The target was a c-type cytochrome from Leptothrix ochracea.

Target sequence: MISRSIPAMLWMAIWLTACAPSAPTGADANDKVQVQLGKTIYAQRCASCHGAALEGQPEWQSRKADGKLPAPPHDGSGHTWHHDDKTLFEITQNGLEKYAGPNYATDMPRFAGVLSPAETWAVLAYIKSTWPTDVAQHQRSLNR

Starting antibody Fv, with heavy (HC) and light (LC) chains each numbered sequentially: VH: QITLKESGPTLVKPTQTLTLTCTVSGFSLLLAYIHWIRQPPGKALEWLGVIIPDSYTKYNAAFMSRLTITKDNSKNQVVLTMNNMDPVDTATYYCARQFEGPPEIDYWGQGTLVTVSS VL: DIQMTQSPSSLSASVGDRVTITCKASQDIKKKLAWYQQKPGKAPKLLIYDASKRYTGVPDRFSGSGYGTDFTFTISSLQPEDIATYFCQQYRSKPYTFGQGTKLEIK

Modelled complex:
Amino acid sequence: MISRSIPAMLWMAIWLTACAPSAPTGADANDKVQVQLGKTIYAQRCASCHGAALEGQPEWQSRKADGKLPAPPHDGSGHTWHHDDKTLFEITQNGLEKYAGPNYATDMPRFAGVLSPAETWAVLAYIKSTWPTDVAQHQRSLNR
Amino acid sequence: QITLKESGPTLVKPTQTLTLTCTVSGFSLLLAYIHWIRQPPGKALEWLGVIIPDSYTKYNAAFMSRLTITKDNSKNQVVLTMNNMDPVDTATYYCARQFEGPPEIDYWGQGTLVTVSS
Amino acid sequence: DIQMTQSPSSLSASVGDRVTITCKASQDIKKKLAWYQQKPGKAPKLLIYDASKRYTGVPDRFSGSGYGTDFTFTISSLQPEDIATYFCQQYRSKPYTFGQGTKLEIK
């Protein structure tokens, strides 16, 4: 009756991995756990360029001498909220070339392989959670 | 390669409605403003209006009563409609891109001649 | 509306010459001014934005200066391929408005 202990340990390990919660499939600004994760990641990965207060860089609407744009605000003064969640996710993961054109020069990195999809949704949830009500309502209407 | 191409050239009779299609390639309308601009023969360019990524429009007040700009992101098309055409509306019509963020227009179509005559 | 007055309306110069074109705005536009080059039958090309910044790929013989209402566009050493019409545009406020253009010829 002792030969059953090894199979039970393997089954217990499988059960522990099977209990993992499902990965998020979107950004929810009302999910406090997702927002807190996003705030931490934003501080680590985004704030040095986009600002700790989401304010962006000075003169963000003007190309620099090298032709690259400064980091825009992610608050209501920027244009992040003009786009649906799927577009924001794709830009964050895969970059701007599909949208801006071939050979687009930018200092915004591609976060695929650096941030998981779940972490990317969390950053977006945090950013969205900072928006005034009218900005949030406008952006929500783009997701229908 | 970034391109914009206006449909036409077009001959329109007075009072008829003009419809121009701008077909874009090499970028996405999801992050672009598309402007319509015209040049009457021997005159300066005139800005007609703009459509932005979320389909909001802004029109020149001089034309807004007869001007509509729409788009179809999946077809890469922006459509200008101008009602009640008059011979003074004879011009070369351009569509032009502004990438979201900076306010300058960076790419233009080659233009299309619209002639309004009986 | 902001009026843009461009001068001269036409200009003839030799290869190697310094060429200067001016634009005057009827109101303060700060630095929100662009310069375009348009060759016959071709799309306009952006050369200068924010009054003085060269767009990507634009040769360094093209430059701009100015702030407020008075703006200057310069070709430091005219080349044969620079035959075109040049025009300014303000983008400080809508409607955007344009200078009437300067036709540049080589002599």
């Amino acid at each position: 009756m002792i030969s059953r202990s090894i199979p039970a340990m393997l089954w217990m390990a499988i059960w522990l991995t099977a209990c993992a919660p499902s990965a998020p499939t979107g950004a929810d600004a009302n999910d406090k756990v997702q927002v807190q994760l996003g705030k931490t990641i934003y501080a680590q990965r985004c704030a040095s360029c986009h600002g700790a207060a989401l304010e962006g860089q000075p003169e963000w609407q003007s190309r620099k001498a090298d032709g690259k744009l400064p980091a825009p605000p992610h608050d209501g003064s920027g244009h992040t909220w003009h786009h649906d969640d799927k577009t924001l996710f794709e830009i964050t993961q895969n970059g701007l070339e599909k949208y801006a054109g071939p050979n687009y020069a930018t200092d915004m990195p591609r976060f695929a392989g650096v941030l998981s999809p779940a972490e990317t949704w969390a950053v977006l949830a945090y950013i969205k959670s900072t928006w005034p009500t009218d900005v949030a309502q406008h952006q929500r209407s783009l997701n229908r | 390669q970034i391109t914009l191409k206006e449909s036409g050239p077009t001959l329109v009779k007075p009072t008829q409605t003009l419809t121009l299609t701008c077909t874009v390639s090499g970028f996405s309308l999801l992050l672009a403003y598309i402007h319509w601009i015209r040049q009457p023969p021997g005159k300066a360019l005139e800005w007609l209006g703009v459509i932005i990524p979320d389909s909001y429009t802004k029109y020149n007040a001089a034309f807004m009563s007869r001007l509509t700009i729409t788009k179809d992101n999946s077809k890469n098309q922006v459509v200008l409609t101008m009602n009640n055409m008059d011979p003074v509306d004879t011009a070369t019509y351009y569509c032009a891109r502004q990438f979201e963020g900076p306010p300058e227009i960076d790419y233009w179509g080659q233009g299309t001649l619209v002639t309004v005559s009986s | 509306d902001i009026q843009m007055t461009q001068s001269p309306s036409s200009l003839s110069a030799s290869v190697g010459d310094r060429v200067t074109i001016t634009c005057k705005a009827s109101q303060d536009i700060k630095k929100k001014l662009a310069w375009y080059q348009q060759k016959p039958g071709k799309a306009p090309k952006l050369l200068i934005y924010d009054a003085s910044k060269r767009y990507t790929g634009v040769p360094d013989r093209f430059s701009g200066s100015g702030y407020g209402t008075d703006f200057t566009f310069t070709i430091s050493s005219l080349q044969p391929e620079d035959i075109a019409t040049y025009f300014c545009q303000q983008y400080r406020s809508k409607p955007y408005t344009f200078g009437q253009g300067t036709k540049l010829e080589i002599k």

All structures and changes in binding described here were predicted by computation, and none was measured.

## Round 1: HC Gly101

Proline in place of HC Gly101, in CDR-H3, was predicted to diminish binding. The ring packed against target Trp60, Gln61, Leu69 and His79, but the glycine's backbone hydrogen bond to Gln61 disappeared. Target His83 also lost its hydrogen bond to the HC Leu30 backbone and its packing with HC Glu100. Proline is rigid and has no amide hydrogen, so it may have distorted the loop.

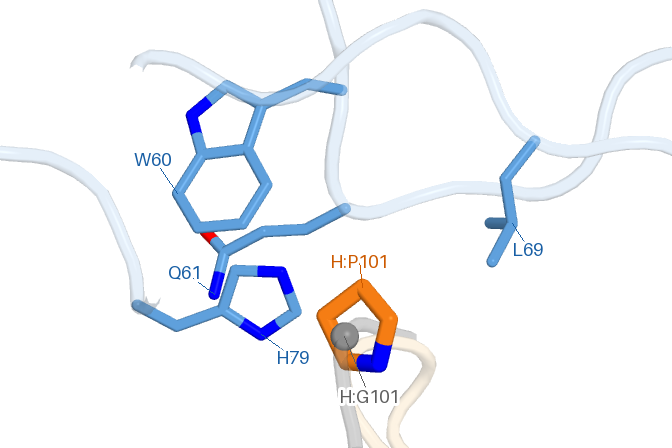
Proline in place of HC Gly101 near target Trp60, Gln61, Leu69 and His79, with the old residue gray, the new orange and the target blue. Only one of the repeated predictions is pictured each time, with dashes for its possible hydrogen bonds; a bond that most other predictions lack is treated as absent in the text.

## Round 2: HC Glu104

Arginine in place of HC Glu104, in CDR-H3, scored far below the baseline, still the starting design. The glutamate had formed a salt bridge with target Arg63, whereas the variant could not be placed reliably on the target. Setting one positive charge against another was the likely cause.

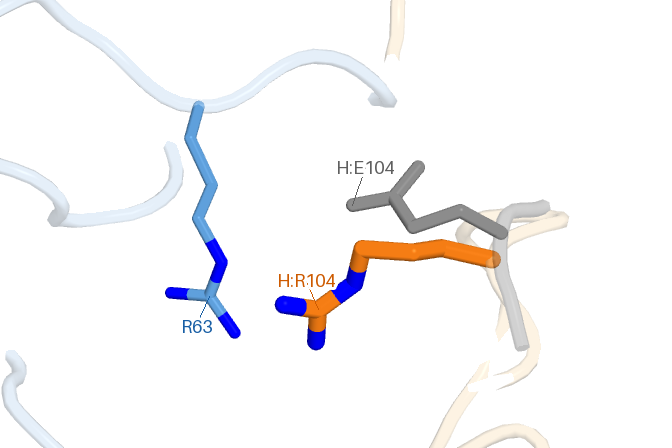
Arginine in place of HC Glu104, beside target Arg63.

## Round 3: HC Glu100 and Glu104

Aspartate in place of HC Glu100, with tyrosine in place of HC Glu104, was computed to be highly unfavorable. In the baseline, Glu100 of CDR-H3 had hydrogen-bonded to and packed against target His79 and His83. No dependable complex emerged, so the cost of shortening this acid could not be separated from that of removing the charge facing target Arg63.

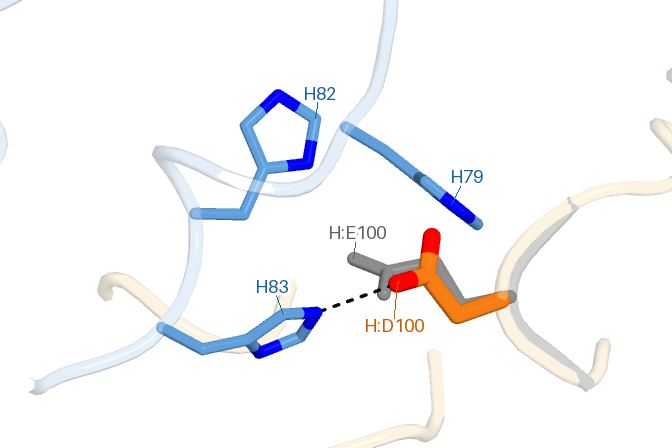
Aspartate in place of HC Glu100, with target His79, His82 and His83.

## Round 4: HC Gly26 and Leu31

Arginine in place of HC Gly26 and phenylalanine in place of HC Leu31, both in CDR-H1, left predicted binding about unchanged. Position 26 only grazed target Gly101 and Pro102 either way. The phenylalanine kept leucine's contacts with target His83, Ile91 and Tyr99 and also reached Thr87 and Leu96, while LC Tyr49 gained a hydrogen bond to the target Lys64 backbone. However, HC Pro53 and Glu100 stopped packing against His83, perhaps offsetting those gains. Neither substitution was kept.

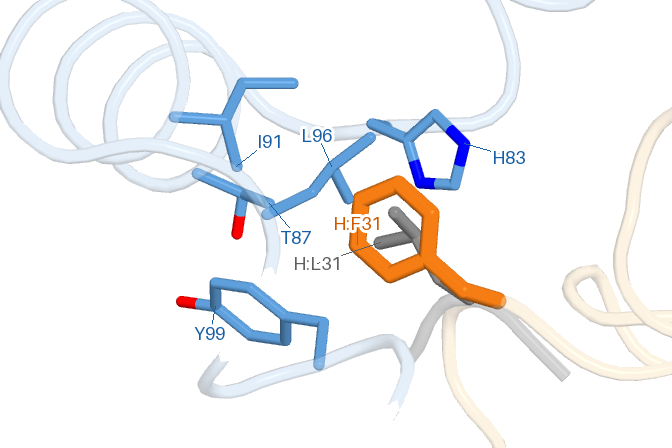
Phenylalanine in place of HC Leu31, among target His83, Thr87, Ile91, Leu96 and Tyr99.

## Round 5: HC Pro103

Leucine in place of HC Pro103, in CDR-H3, was predicted to boost binding. The proline had hardly reached target Gln61, whereas leucine settled against it. That packing, or a freer backbone, apparently outweighed the loss of a salt bridge between HC Asp106 and target Arg63. This design became the baseline.

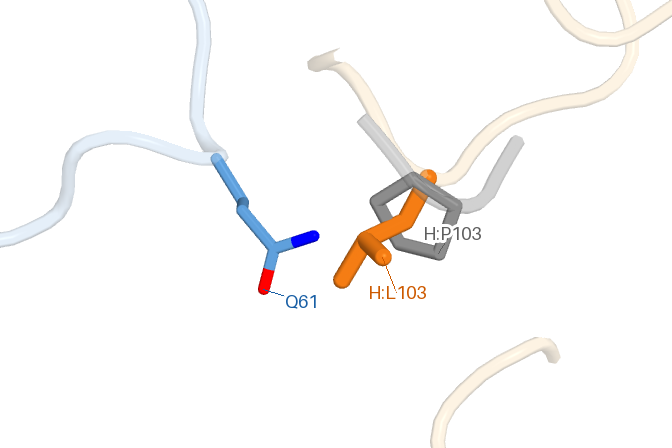
Leucine in place of HC Pro103, next to target Gln61.

## Round 6: HC Glu104 and LC Lys31

With threonine in place of HC Glu104 and aspartate in place of LC Lys31, the design scored far below the baseline. Its binding geometry was too uncertain to interpret. The CDR-L1 lysine had only brushed target Glu59 and Ser62, making the lost bridge from Glu104 to target Arg63 the stronger suspect, although an aspartate near Glu59 could have added repulsion.

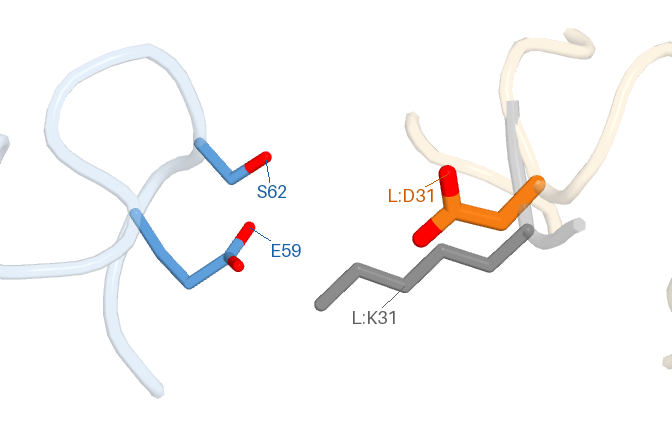
Aspartate in place of LC Lys31, near target Glu59 and Ser62.

## Round 7: HC Tyr56 and Glu100

Arginine in place of HC Tyr56 and aspartate in place of HC Glu100 were together computed to be favorable. The CDR-H2 tyrosine had made no consistent contact, but arginine lay against target Trp81 and His138 and hydrogen-bonded to His82. Aspartate preserved the hydrogen bonds to target His79 and His83 and the packing against His79.

The arginine's reach plausibly supplied the gain, though it was never tested alone. Aspartate's fit here also pointed to HC Tyr104 as the problem in round 3. Both substitutions entered the baseline.

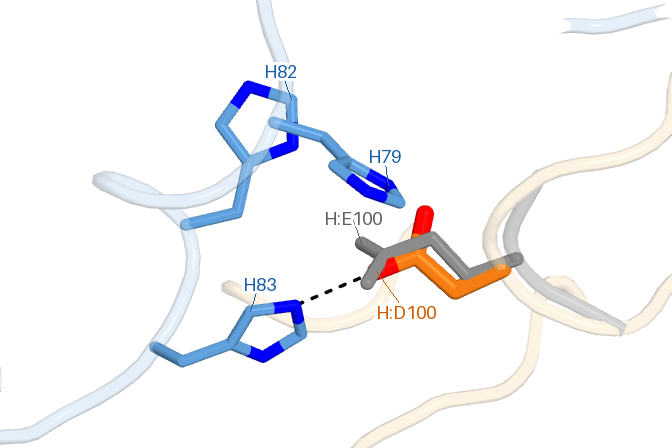
Aspartate in place of HC Glu100, alongside target His79, His82 and His83.

## Round 8: HC Asp100 and Glu104

Tyrosine in place of HC Asp100, plus tryptophan in place of HC Glu104, was predicted to diminish binding sharply. The acids had engaged target His79, His83 and Arg63, and the variant had no trustworthy bound arrangement. Bulky, neutral rings were probably poor replacements for carboxylates at these polar sites.

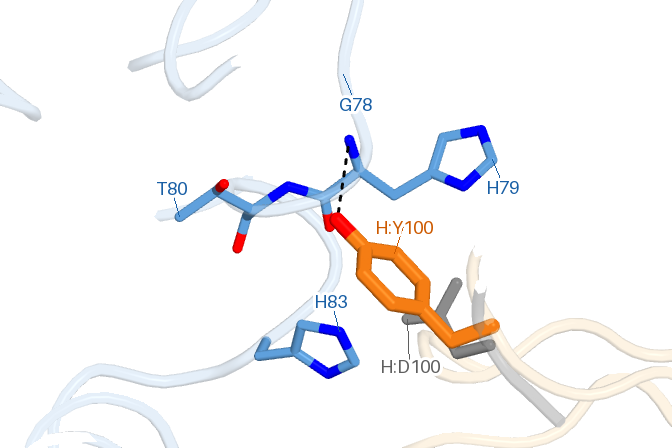
Tyrosine in place of HC Asp100, with target Gly78, His79, Thr80 and His83.

## Round 9: HC Pro102

Glycine in place of HC Pro102, in CDR-H3, scored about level with the baseline and was not adopted. Proline had rested against target Arg63 and Leu69, while glycine merely skimmed Gln61 and Leu69. The backbone hydrogen bond from HC Gly101 to target Gln61 also vanished. The contacts did not explain why these losses cost so little.

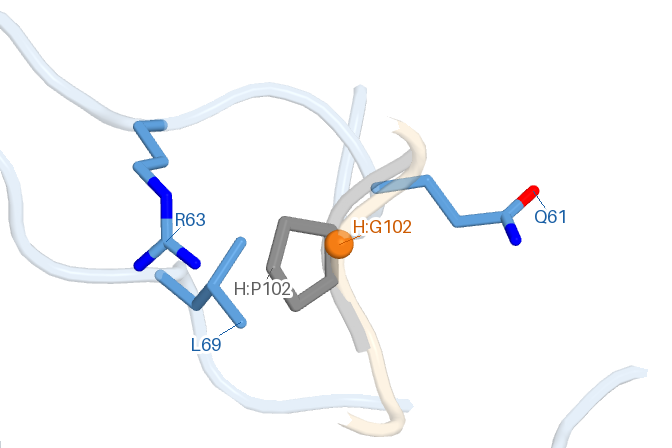
Glycine in place of HC Pro102, near target Gln61, Arg63 and Leu69.

## Round 10: HC Arg97 and Pro102

Combining valine in place of HC Arg97 with phenylalanine in place of HC Pro102 was computed to be strongly unfavorable. Arg97, at the base of CDR-H3, had hydrogen-bonded to the target Ala100 backbone, which a valine side chain cannot do. Phenylalanine may also have crowded target Arg63 and Leu69, but without a reliable model of the complex either explanation remained open.

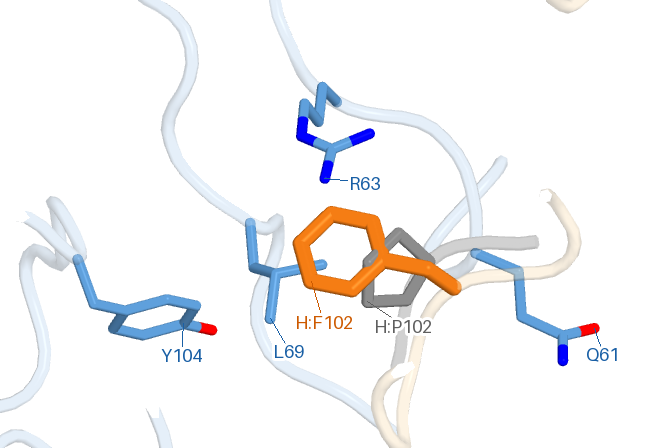
Phenylalanine in place of HC Pro102, with target Gln61, Arg63, Leu69 and Tyr104.

## Round 11: HC Asp100

Serine in place of HC Asp100 scored far below the baseline. It retained the hydrogen bond to target His79, but lost the packing there and the bond to His83. A hydrogen bond gained between LC Asp50 and target Ser62 did not compensate. Since glutamate and aspartate had each linked these histidines, the site seemed to need a carboxylate able to span them.

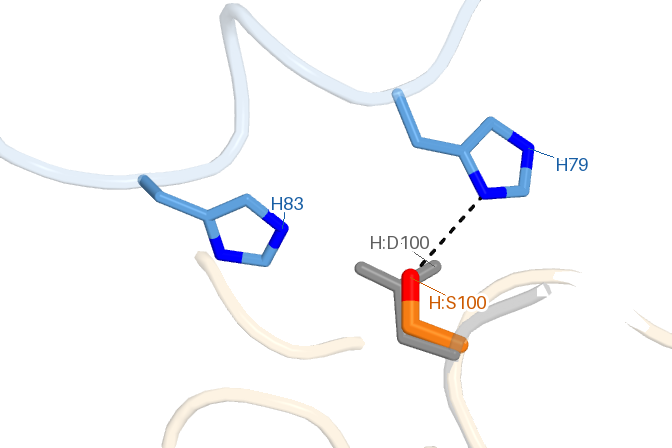
Serine in place of HC Asp100, beside target His79 and His83.

## Round 12: HC Pro53 and Phe99

Methionine in place of HC Pro53 and valine in place of HC Phe99 were predicted to diminish binding greatly. In CDR-H2, methionine kept proline's contact with target His83 and added His82, and HC Ile2 newly met target Pro102. In CDR-H3, valine still touched target Ala100 and Tyr104 but no longer reached Tyr99. Either losing the aromatic ring or loosening CDR-H2 could have been responsible.

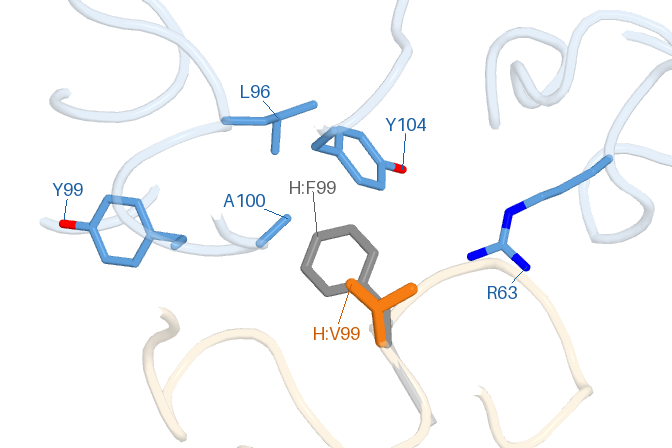
Valine in place of HC Phe99, among target Arg63, Leu96, Tyr99, Ala100 and Tyr104.

## Round 13: HC Leu30 and Asp54

Isoleucine in place of HC Leu30, paired with lysine in place of HC Asp54, was computed to be very unfavorable. In CDR-H1, isoleucine stayed against target Tyr99 but lost the backbone hydrogen bond to His83. In CDR-H2, lysine kept contact with target Leu142 and formed a salt bridge with Asp84, giving up the hydrogen bond to His138 and packing with His82.

HC Arg56 also lost hold of target Trp81 and His82, and HC Ile2 left target Gly101. The new bridge apparently could not repay such widespread disruption.

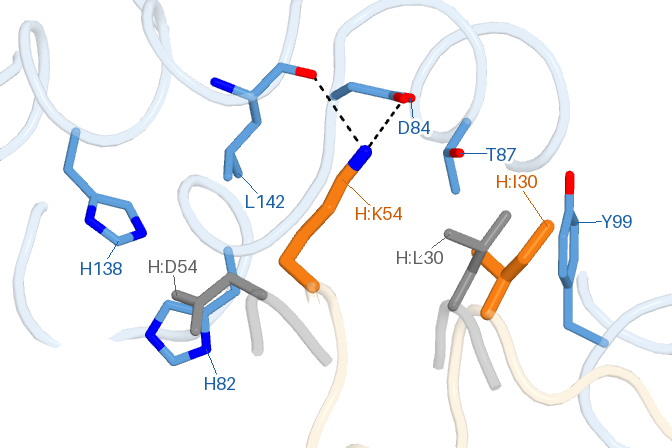
Lysine in place of HC Asp54 and isoleucine in place of HC Leu30, with target His82, Asp84, Thr87, Tyr99, His138 and Leu142.

## Round 14: LC Lys32 and Tyr55

With arginine in place of LC Lys32 and glutamate in place of LC Tyr55, the design scored above the baseline and replaced it. The CDR-L1 arginine maintained lysine's hydrogen bond to target Ser62, and LC Lys31 gained one there too. In CDR-L2, where tyrosine had lacked a stable partner, glutamate formed a salt bridge with target Arg63. That pairing was the likeliest benefit, though it was not isolated. Meanwhile, HC Arg56 slipped off target Trp81.

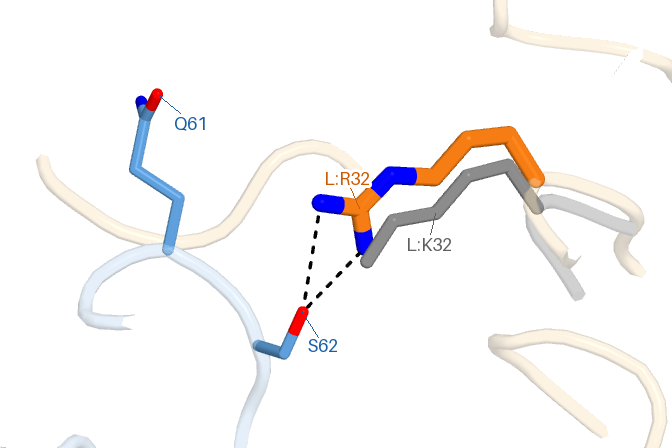
Arginine in place of LC Lys32, near target Gln61 and Ser62.

## Round 15: HC Leu31 and Gly101

Glutamine in place of both HC Leu31 and HC Gly101 was predicted to diminish binding. HC Gln31 remained against target Ile91 and Tyr99 and traded packing with His83 for a hydrogen bond. HC Gln101 kept the backbone bond to target Gln61, hydrogen-bonded to the Trp60 and Pro70 backbones, and contacted Trp60, Leu69, Pro72 and His79.

HC Arg56 regained target Trp81, but HC Pro102 lost target Arg63. The richer contacts did not explain the decline, which may have reflected the cost of burying polar amides.

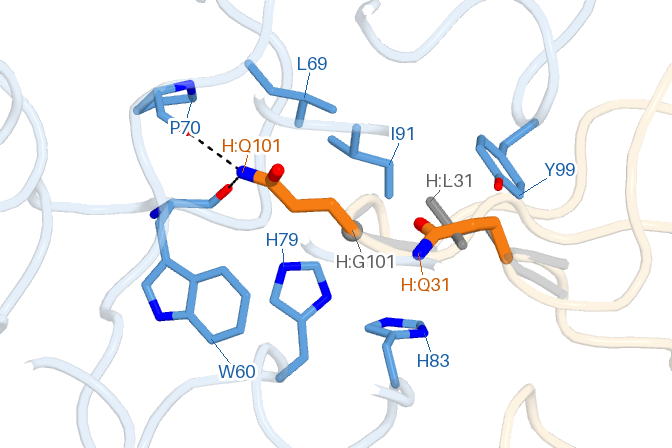
Glutamine in place of HC Gly101 and Leu31, with target Trp60, Leu69, Pro70, His79, His83, Ile91 and Tyr99.

## The final design and what the target favored

The best design came from round 14 and scored far above the start, with a confidently predicted interface. It carried HC Arg56, Asp100 and Leu103, and LC Arg32 and Glu55.

Final sequence: VH: QITLKESGPTLVKPTQTLTLTCTVSGFSLLLAYIHWIRQPPGKALEWLGVIIPDSRTKYNAAFMSRLTITKDNSKNQVVLTMNNMDPVDTATYYCARQFDGPLEIDYWGQGTLVTVSS VL: DIQMTQSPSSLSASVGDRVTITCKASQDIKKRLAWYQQKPGKAPKLLIYDASKRETGVPDRFSGSGYGTDFTFTISSLQPEDIATYFCQQYRSKPYTFGQGTKLEIK

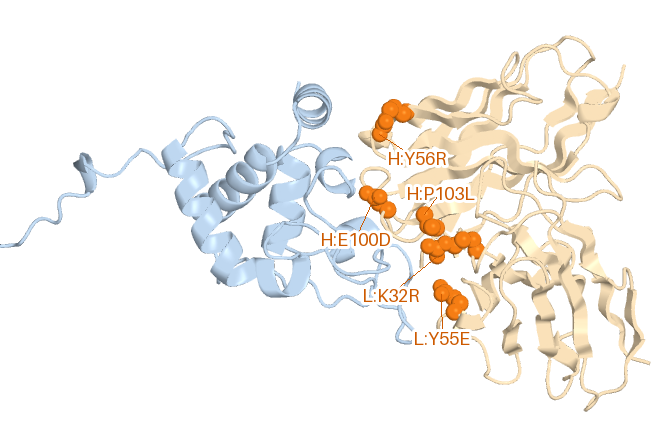
The final complex, with the target pale blue, the binder pale orange and side chains differing from the start as orange spheres.

Above all, the predictions favored well-placed acids: one at HC 100 spanning target His79 and His83, and glutamate at HC 104, joined by LC Glu55, facing target Arg63. Every design lacking HC Glu104 scored far below its baseline.

Around these anchors, they favored leucine at HC 103 against target Gln61, and hydrophobic HC Leu30, Leu31 and Phe99 around target Tyr99. The preferred design also set HC Asp54 and Arg56 by target His138, HC Arg97 by the target Ala100 backbone, and basic residues at LC 31 and 32 by target Ser62.

The predictions argued against neutralizing or reversing the acids at HC 100 and 104, and for keeping glycine at HC 101. Extra contacts alone were a poor guide to predicted binding, especially when they displaced existing hydrogen bonds to target His83.